The target was eukaryotic translation initiation factor 4E, the mRNA cap-binding protein, from Microsporidia.

Target sequence: MELASQWVFWQNSNDESNAKSWGDDLVAVGEVSTVPEFLYLCDEISNAGIGRLCTMNLFRKGIKPMWEDEANIDGGRIIMDVPVSGKDNVGELWKRTMAFCVSNTVDNICGCVFNEKQSFYKIAIWFGKDYNQDVIKDMWQEALGPGRLSIYSFLHKKSLDSSKGKKKWGGRR

Starting nanobody, numbered sequentially along the chain: QLQLVESGGGLVQAGGSMRLSCAASRNIRVSLIGWHRQAPGKQRELVAKIFYSNTNYADSVKGRFTISRDNTKNTVYLQMNSLKVEDTAVYYCAAIDFTELSLYWGQGTQVTVSS

Predicted starting complex, target first:
């Protein structure tokens, strides 16, 4: 079964010794175009373990995992925070998030991002212009399965304006 | 162990219509489901797929085929209109089950379009 788009998986490099800025050490590791290729990627992530992968990105080919990208800049993110106490389940939530993204045929889902923070994990879906974020949020919550999860949304244009001000990204990336 | 069973295939004249069904053994609401086909001597190719209300079609069937689903019956349909002889193939249903993240296939149903 072919996917509607090609997707590129990015992760921080385990082999890099001195990349120091946020996102500077993200390396495109592979592309997936089919369901078997995607399932293989999921198996590799499970084998590596979540604790080793501080940052992961899965984006449609041609979209950089940066909010300034033309596809992302007029969109936003839907963000789920997972407490560290939930670390045994966060790998499943991430794989379901990736499956949700690659299963969608609409171009307005740009990608998904996993970040390990000091006291929680952050999983986000990045959406583009003209997509109803409430619809994405509801569909994503159902795909994630049962449970009460902290999910909120965020528009990139507001963040761009805020980054010129004093407010950080709420202490979460 | 998701099971998929296709039905509705058979013989039809060119220009005619036919509807295929794919019955799933359990809930498929949170599943990516697709129809594929394999003509004699050719590789299996994607025809159409659906995830929730989001659909995608091969260029060769756009405007003639419609994929749809009935979640209360755990069934996905392929409505095929304006059939051509080149649509003759075995049609397969496939699904990704999010619970196990596994790909499942049906047995296939034959569609024969006569001129």
């Amino acid at each position: 079964m072919e996917l509607a788009s090609q997707w590129v998986f990015w992760q921080n490099s385990n082999d890099e010794s001195n990349a120091k800025s946020w996102g500077d050490d993200l390396v495109a590791v592979g592309e997936v175009s089919t369901v078997p290729e995607f399932l293989y990627l999921c198996d590799e992530i499970s084998n590596a373990g979540i604790g080793r992968l501080c940052t992961m990105n899965l984006f449609r080919k041609g979209i950089k995992p940066m909010w300034e990208d033309e596809a992302n800049i007029d969109g936003g993110r839907i963000i789920m925070d997972v407490p560290v106490s939930g670390k045994d389940n966060v790998g499943e939530l991430w794989k379901r998030t990736m499956a949700f993204c690659v299963s969608n045929t609409v171009d307005n889902i740009c990608g998904c991002v996993f970040n390990e923070k000091q006291s929680f994990y952050k999983i986000a879906i990045w959406f583009g212009k003209d997509y109803n974020q409430d619809v994405i949020k509801d569909m994503w919550q159902e795909a994630l399965g049962p449970g009460r999860l902290s999910i909120y949304s965020f528009l990139h244009k507001k963040s761009l304006d805020s980054s010129k001000g004093k407010k950080k990204w709420g202490g979460r990336r | 162990q998701l099971q998929l069973v296709e039905s509705g295939g058979g013989l039809v004249q060119a220009g005619g219509s036919m509807r295929l069904s794919c019955a799933a053994s359990r809930n498929i609401r949170v599943s990516l489901i697709g129809w594929h086909r394999q003509a004699p001597g050719k590789q299996r190719e994607l025809v159409a797929k659906i995830f929730y209300s989001n659909t995608n079609y091969a260029d060769s069937v756009k405007g003639r085929f419609t994929i749809s689903r009935d979640n209360t019956k755990n069934t996905v349909y392929l409505q095929m209109n304006s059939l051509k002889v080149e649509d003759t193939a075995v049609y397969y249903c496939a699904a990704i089950d999010f619970t196990e993240l596994s790909l499942y296939w049906g047995q296939g149903t034959q569609v024969t379009v006569s001129s």

All structures and binding effects were computed rather than measured, and should be read as predictions.

## Round 1: position 55

Substituting T to F at position 55, in CDR2, sharply weakened predicted engagement relative to the starting design, which remained the template. The threonine had only grazed target T105, and the variant could not be placed reliably. There may have been too little room for an aromatic ring.

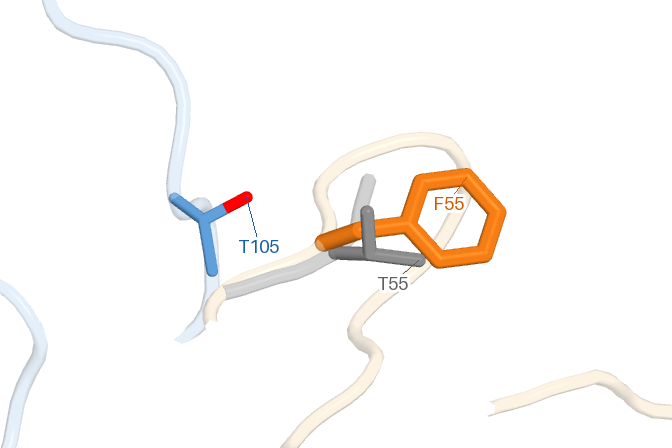
T to F at position 55 near target T105, overlaid on the template pose, with the old side chain gray, the new orange and the target blue. The close-ups each come from a single predicted structure, whose polar contacts are dashed; the text goes by what most predictions agree on, which may be fewer bonds.

## Round 2: position 52

Against the template, Y to R at position 52, in CDR2, was predicted to be far worse. The tyrosine had packed against target M139 and E142, hydrogen bonding to E142 and the M139 backbone. Arginine gave no dependable pose, suggesting that a charge complementary to E142 could not replace the ring and hydroxyl.

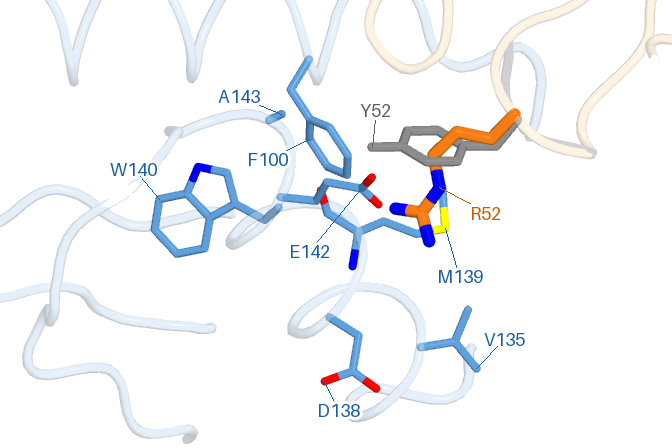
Y to R at position 52, overlaid on the template pose near target M139 and E142.

## Round 3: position 103

Introduced into CDR3, L to Y at position 103 was a large setback for predicted binding. Leucine had rested on target V35 and P36, whereas the variant's placement was uncertain. This nonpolar helical patch probably suited the smaller, aliphatic side chain.

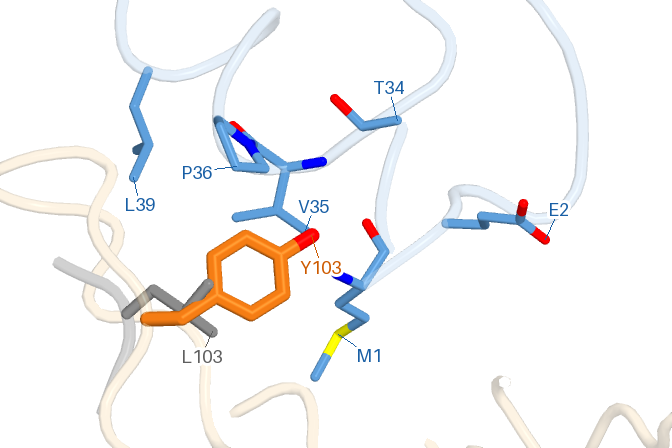
L to Y at position 103, overlaid on the template pose near target V35 and P36.

## Round 4: position 99

T to R at position 99, in CDR3, yielded a binder expected to grip about as firmly as the template, and was not retained. Threonine had only brushed target E92 and R96. The arginine lay near target R96, where like charges may have offset any benefit of its reach.

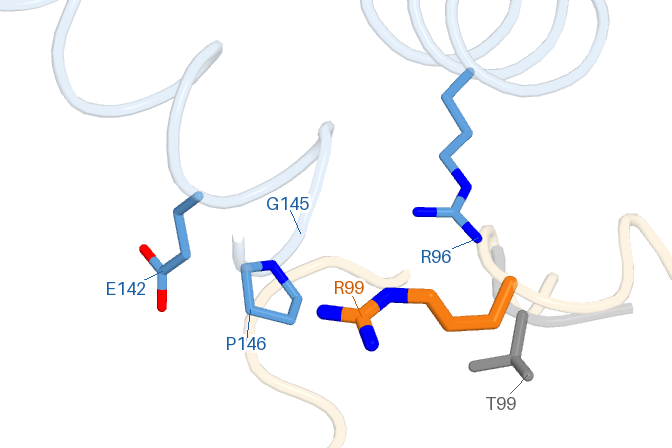
T to R at position 99, with target R96, E142 and G145.

## Round 5: position 101

The interface with L to I at position 101, in CDR3, was predicted to roughly equal that of the template, which was kept. Packing moved from target K95 to neighbouring R96, apparently trading one contact for a comparable one.

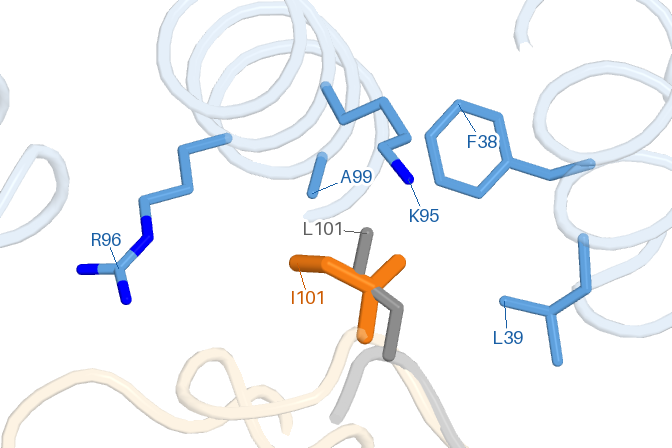
L to I at position 101, with target K95 and R96.

## Round 6: position 51

With F to Y at position 51, in CDR2, predicted affinity fell steeply. Phenylalanine had lain against target F100, S103 and N104, and no convincing complex emerged with tyrosine. The added hydroxyl presumably disturbed a close fit.

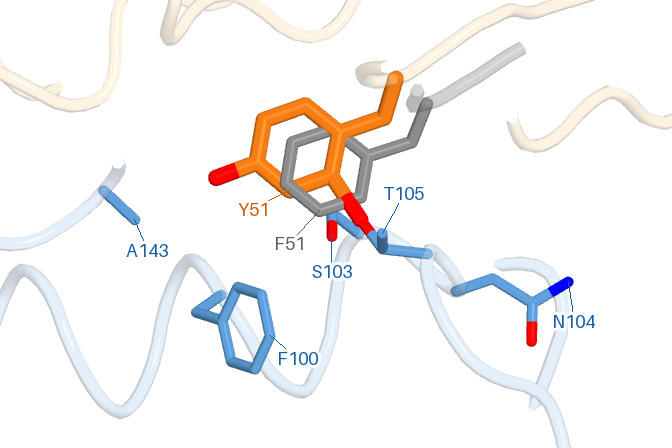
F to Y at position 51, with target F100, S103 and N104.

## Round 7: positions 29 and 52

When R to E at position 29, in CDR1, accompanied Y to K at position 52, modelled engagement waned greatly. Binder R29 had formed a salt bridge with target E142, to which binder Y52 also hydrogen bonded. The variant lacked a reliable pose; charge repulsion and loss of the ring were both plausible causes, but could not be separated.

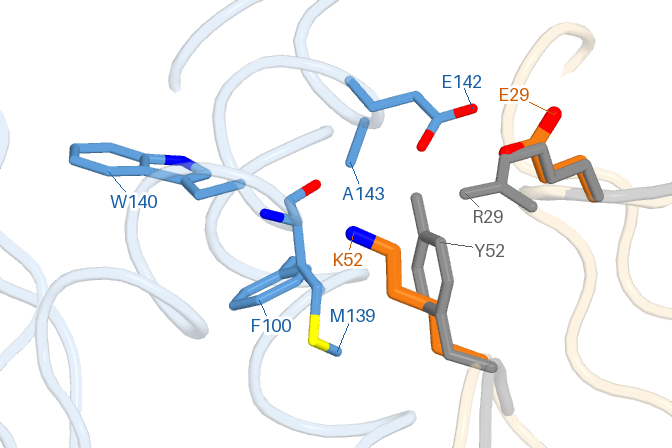
R to E at position 29 and Y to K at position 52, overlaid on the template pose near target M139 and E142.

## Round 8: position 51

Compared with the template, F to T at position 51 was computed to be far worse. No trustworthy arrangement was found, and threonine was probably too short to reproduce the packing on target F100, S103 and N104. Together with round 6, this suggested that both size and nonpolar character mattered.

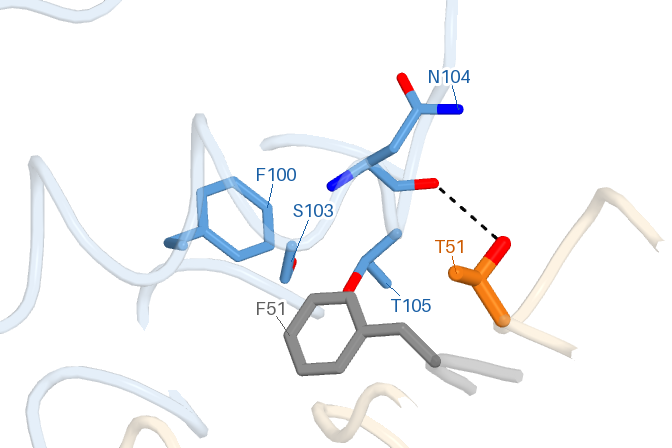
F to T at position 51, with target F100, S103 and N104.

## Round 9: position 98

In CDR3, F to V at position 98 improved predicted binding, and the variant became the template. Valine kept the contacts with target A99 and F100 while exchanging A143 for R96. Elsewhere, binder I96 reached target L39, binder T99 packed against target R96, and binder N54 gained a backbone hydrogen bond to target T105. The smaller side chain may have let the loops settle closer.

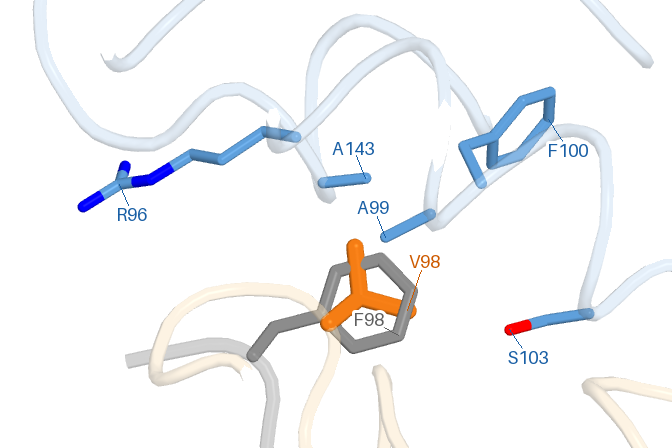
F to V at position 98, with target R96, A99, F100 and A143.

## Round 10: position 99

On the new template, T to R at position 99 yielded a binder predicted to grip far more firmly, and was carried forward. Threonine had touched target R96 and A143. Arginine packed against target R96 and G145, made a backbone hydrogen bond to R96, and hydrogen bonded to the E142 backbone. Since the same substitution had been neutral in round 4, its benefit depended on binder V98, perhaps through a repositioned loop.

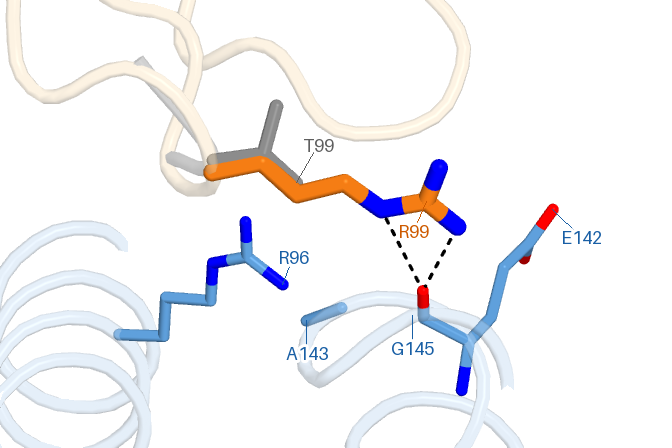
T to R at position 99, with target R96, E142, A143 and G145.

## Round 11: position 99

The interface with R to Y at position 99 was predicted to be far poorer than the template's. Tyrosine preserved packing on target R96 and G145 and the bond to the E142 backbone, and added A143. However, the backbone hydrogen bond to target R96 disappeared, and binder I96 lost target L39. These modest changes only partly explained so large a decline.

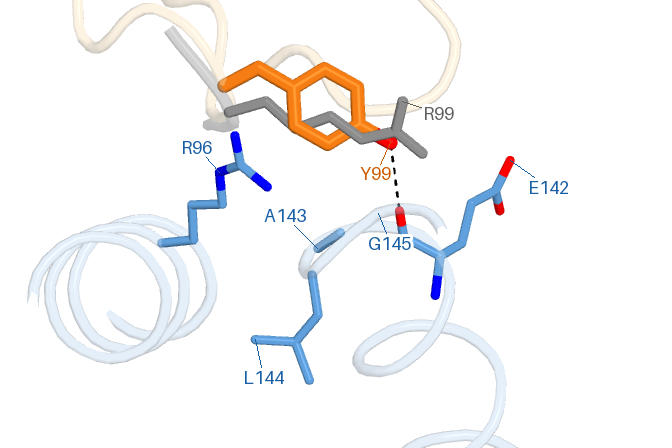
R to Y at position 99, with target R96, E142, A143 and G145.

## Round 12: positions 53 and 96

With S to D at position 53, in CDR2, and I to F at position 96, in CDR3, predicted affinity rose, and both entered the template. Neither residue at 53 contacted the target consistently. Phenylalanine extended the packing at 96 from target V35 and L39 to include F38 and A99, while binder L103 gained target M1. Better filling of this hydrophobic patch was a plausible explanation, although neither substitution was tested alone.

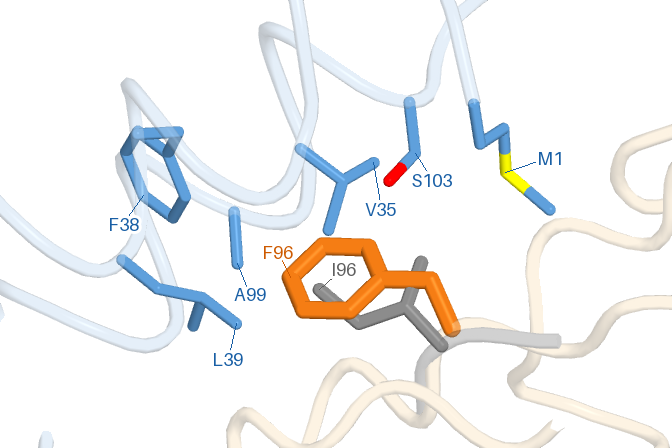
I to F at position 96, with target V35, F38, L39 and A99.

## Round 13: position 54

After N to F at position 54, in CDR2, modelled engagement persisted essentially unchanged, and the template stood. Both residues made a backbone hydrogen bond to target T105 and leaned on V106. The ring also reached target M139, without evident benefit.

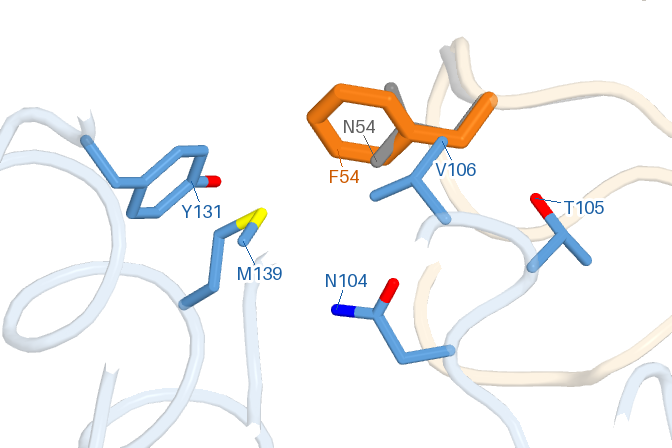
N to F at position 54, with target T105, V106 and M139.

## Round 14: position 96

Relative to the template, F to D at position 96 was predicted to be far worse. The variant had no well-defined binding mode. Aspartate probably forfeited the packing against target V35, F38, L39 and A99, where burying a charge would be costly.

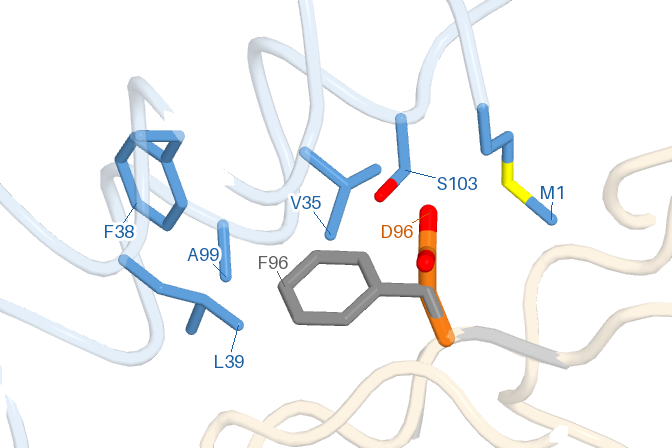
F to D at position 96, overlaid on the template pose near target V35, F38, L39 and A99.

## Round 15: positions 52 and 98

Introduced together, Y to E at position 52 and V to E at position 98 were a major setback for predicted binding. Binder E52 still touched target M139 but lost the tyrosine's hydrogen bonds. Binder E98 stayed against target A99 and F100 and hydrogen bonded to S103. CDR1 gained contacts, including a salt bridge to target D138, but binder T55 and N56 lost target T105, and binder L103 lost target P36. Either carboxylate could have been unfavourable, one near acidic target E142 and the other against nonpolar residues.

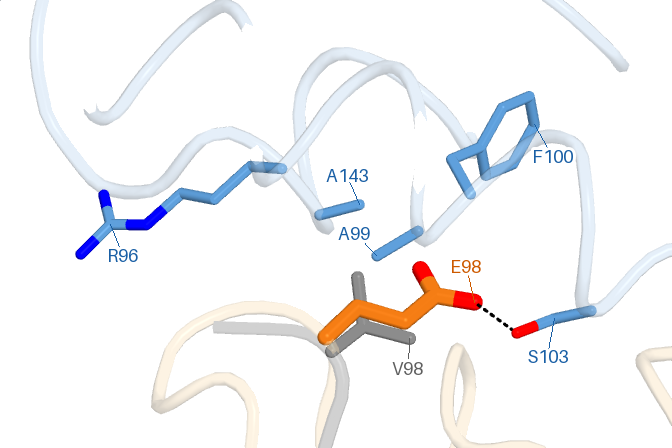
V to E at position 98, with target A99, F100 and S103.

## Round 16: positions 51 and 96

F to W at position 51 with F to V at position 96 yielded a binder expected to grip far less firmly than the template. Tryptophan added target N104 and M139, while valine kept target V35 and gained M1 but lost F38, L39 and A99. Binder Y52 and T55 lost hydrogen bonds to target M139 and T105, respectively, and binder V30 left target A143. Crowding at 51, underfilling at 96, or both may have been responsible.

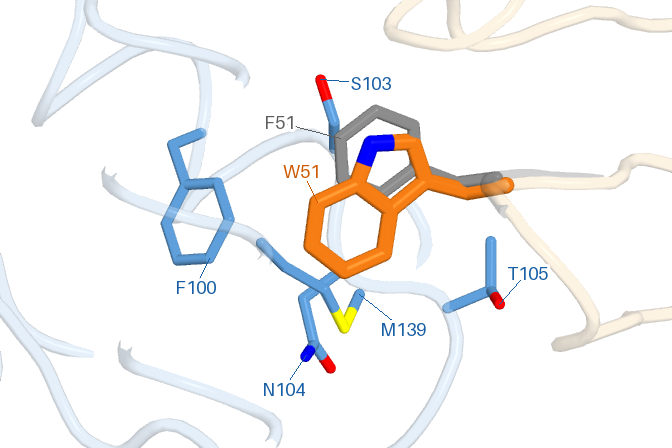
F to W at position 51, with target F100, S103, N104 and M139.

## The final design and the target's preferences

The best design, from round 12, combined S to D at position 53, I to F at position 96, F to V at position 98 and T to R at position 99. It had a confidently modelled interface and was predicted to bind far better than the start.

Final sequence: QLQLVESGGGLVQAGGSMRLSCAASRNIRVSLIGWHRQAPGKQRELVAKIFYDNTNYADSVKGRFTISRDNTKNTVYLQMNSLKVEDTAVYYCAAFDVRELSLYWGQGTQVTVSS

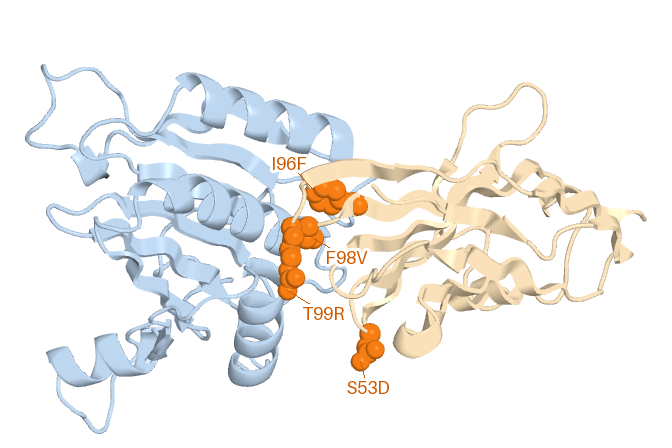
The final complex, with the target pale blue, the binder pale orange and the substituted side chains as orange spheres.

The predictions favoured a CDR3 with hydrophobic side chains matched to the target's helices: phenylalanine at 96 against V35, F38, L39 and A99, compact valine at 98 against A99 and F100, and leucine at 103 against V35 and P36. Alongside that valine, they favoured arginine at 99, reaching the target's E142 backbone. In CDR2 they preferred phenylalanine at 51 against target F100, and tyrosine at 52 bonding to target M139 and E142, with binder R29 supplying a nearby salt bridge.

Binder positions 54 and 101 tolerated the alternatives tried. The predictions argued against replacing the rings at 51 or 52, placing a charge at 96, or introducing phenylalanine at 55 or tyrosine at 99 or 103.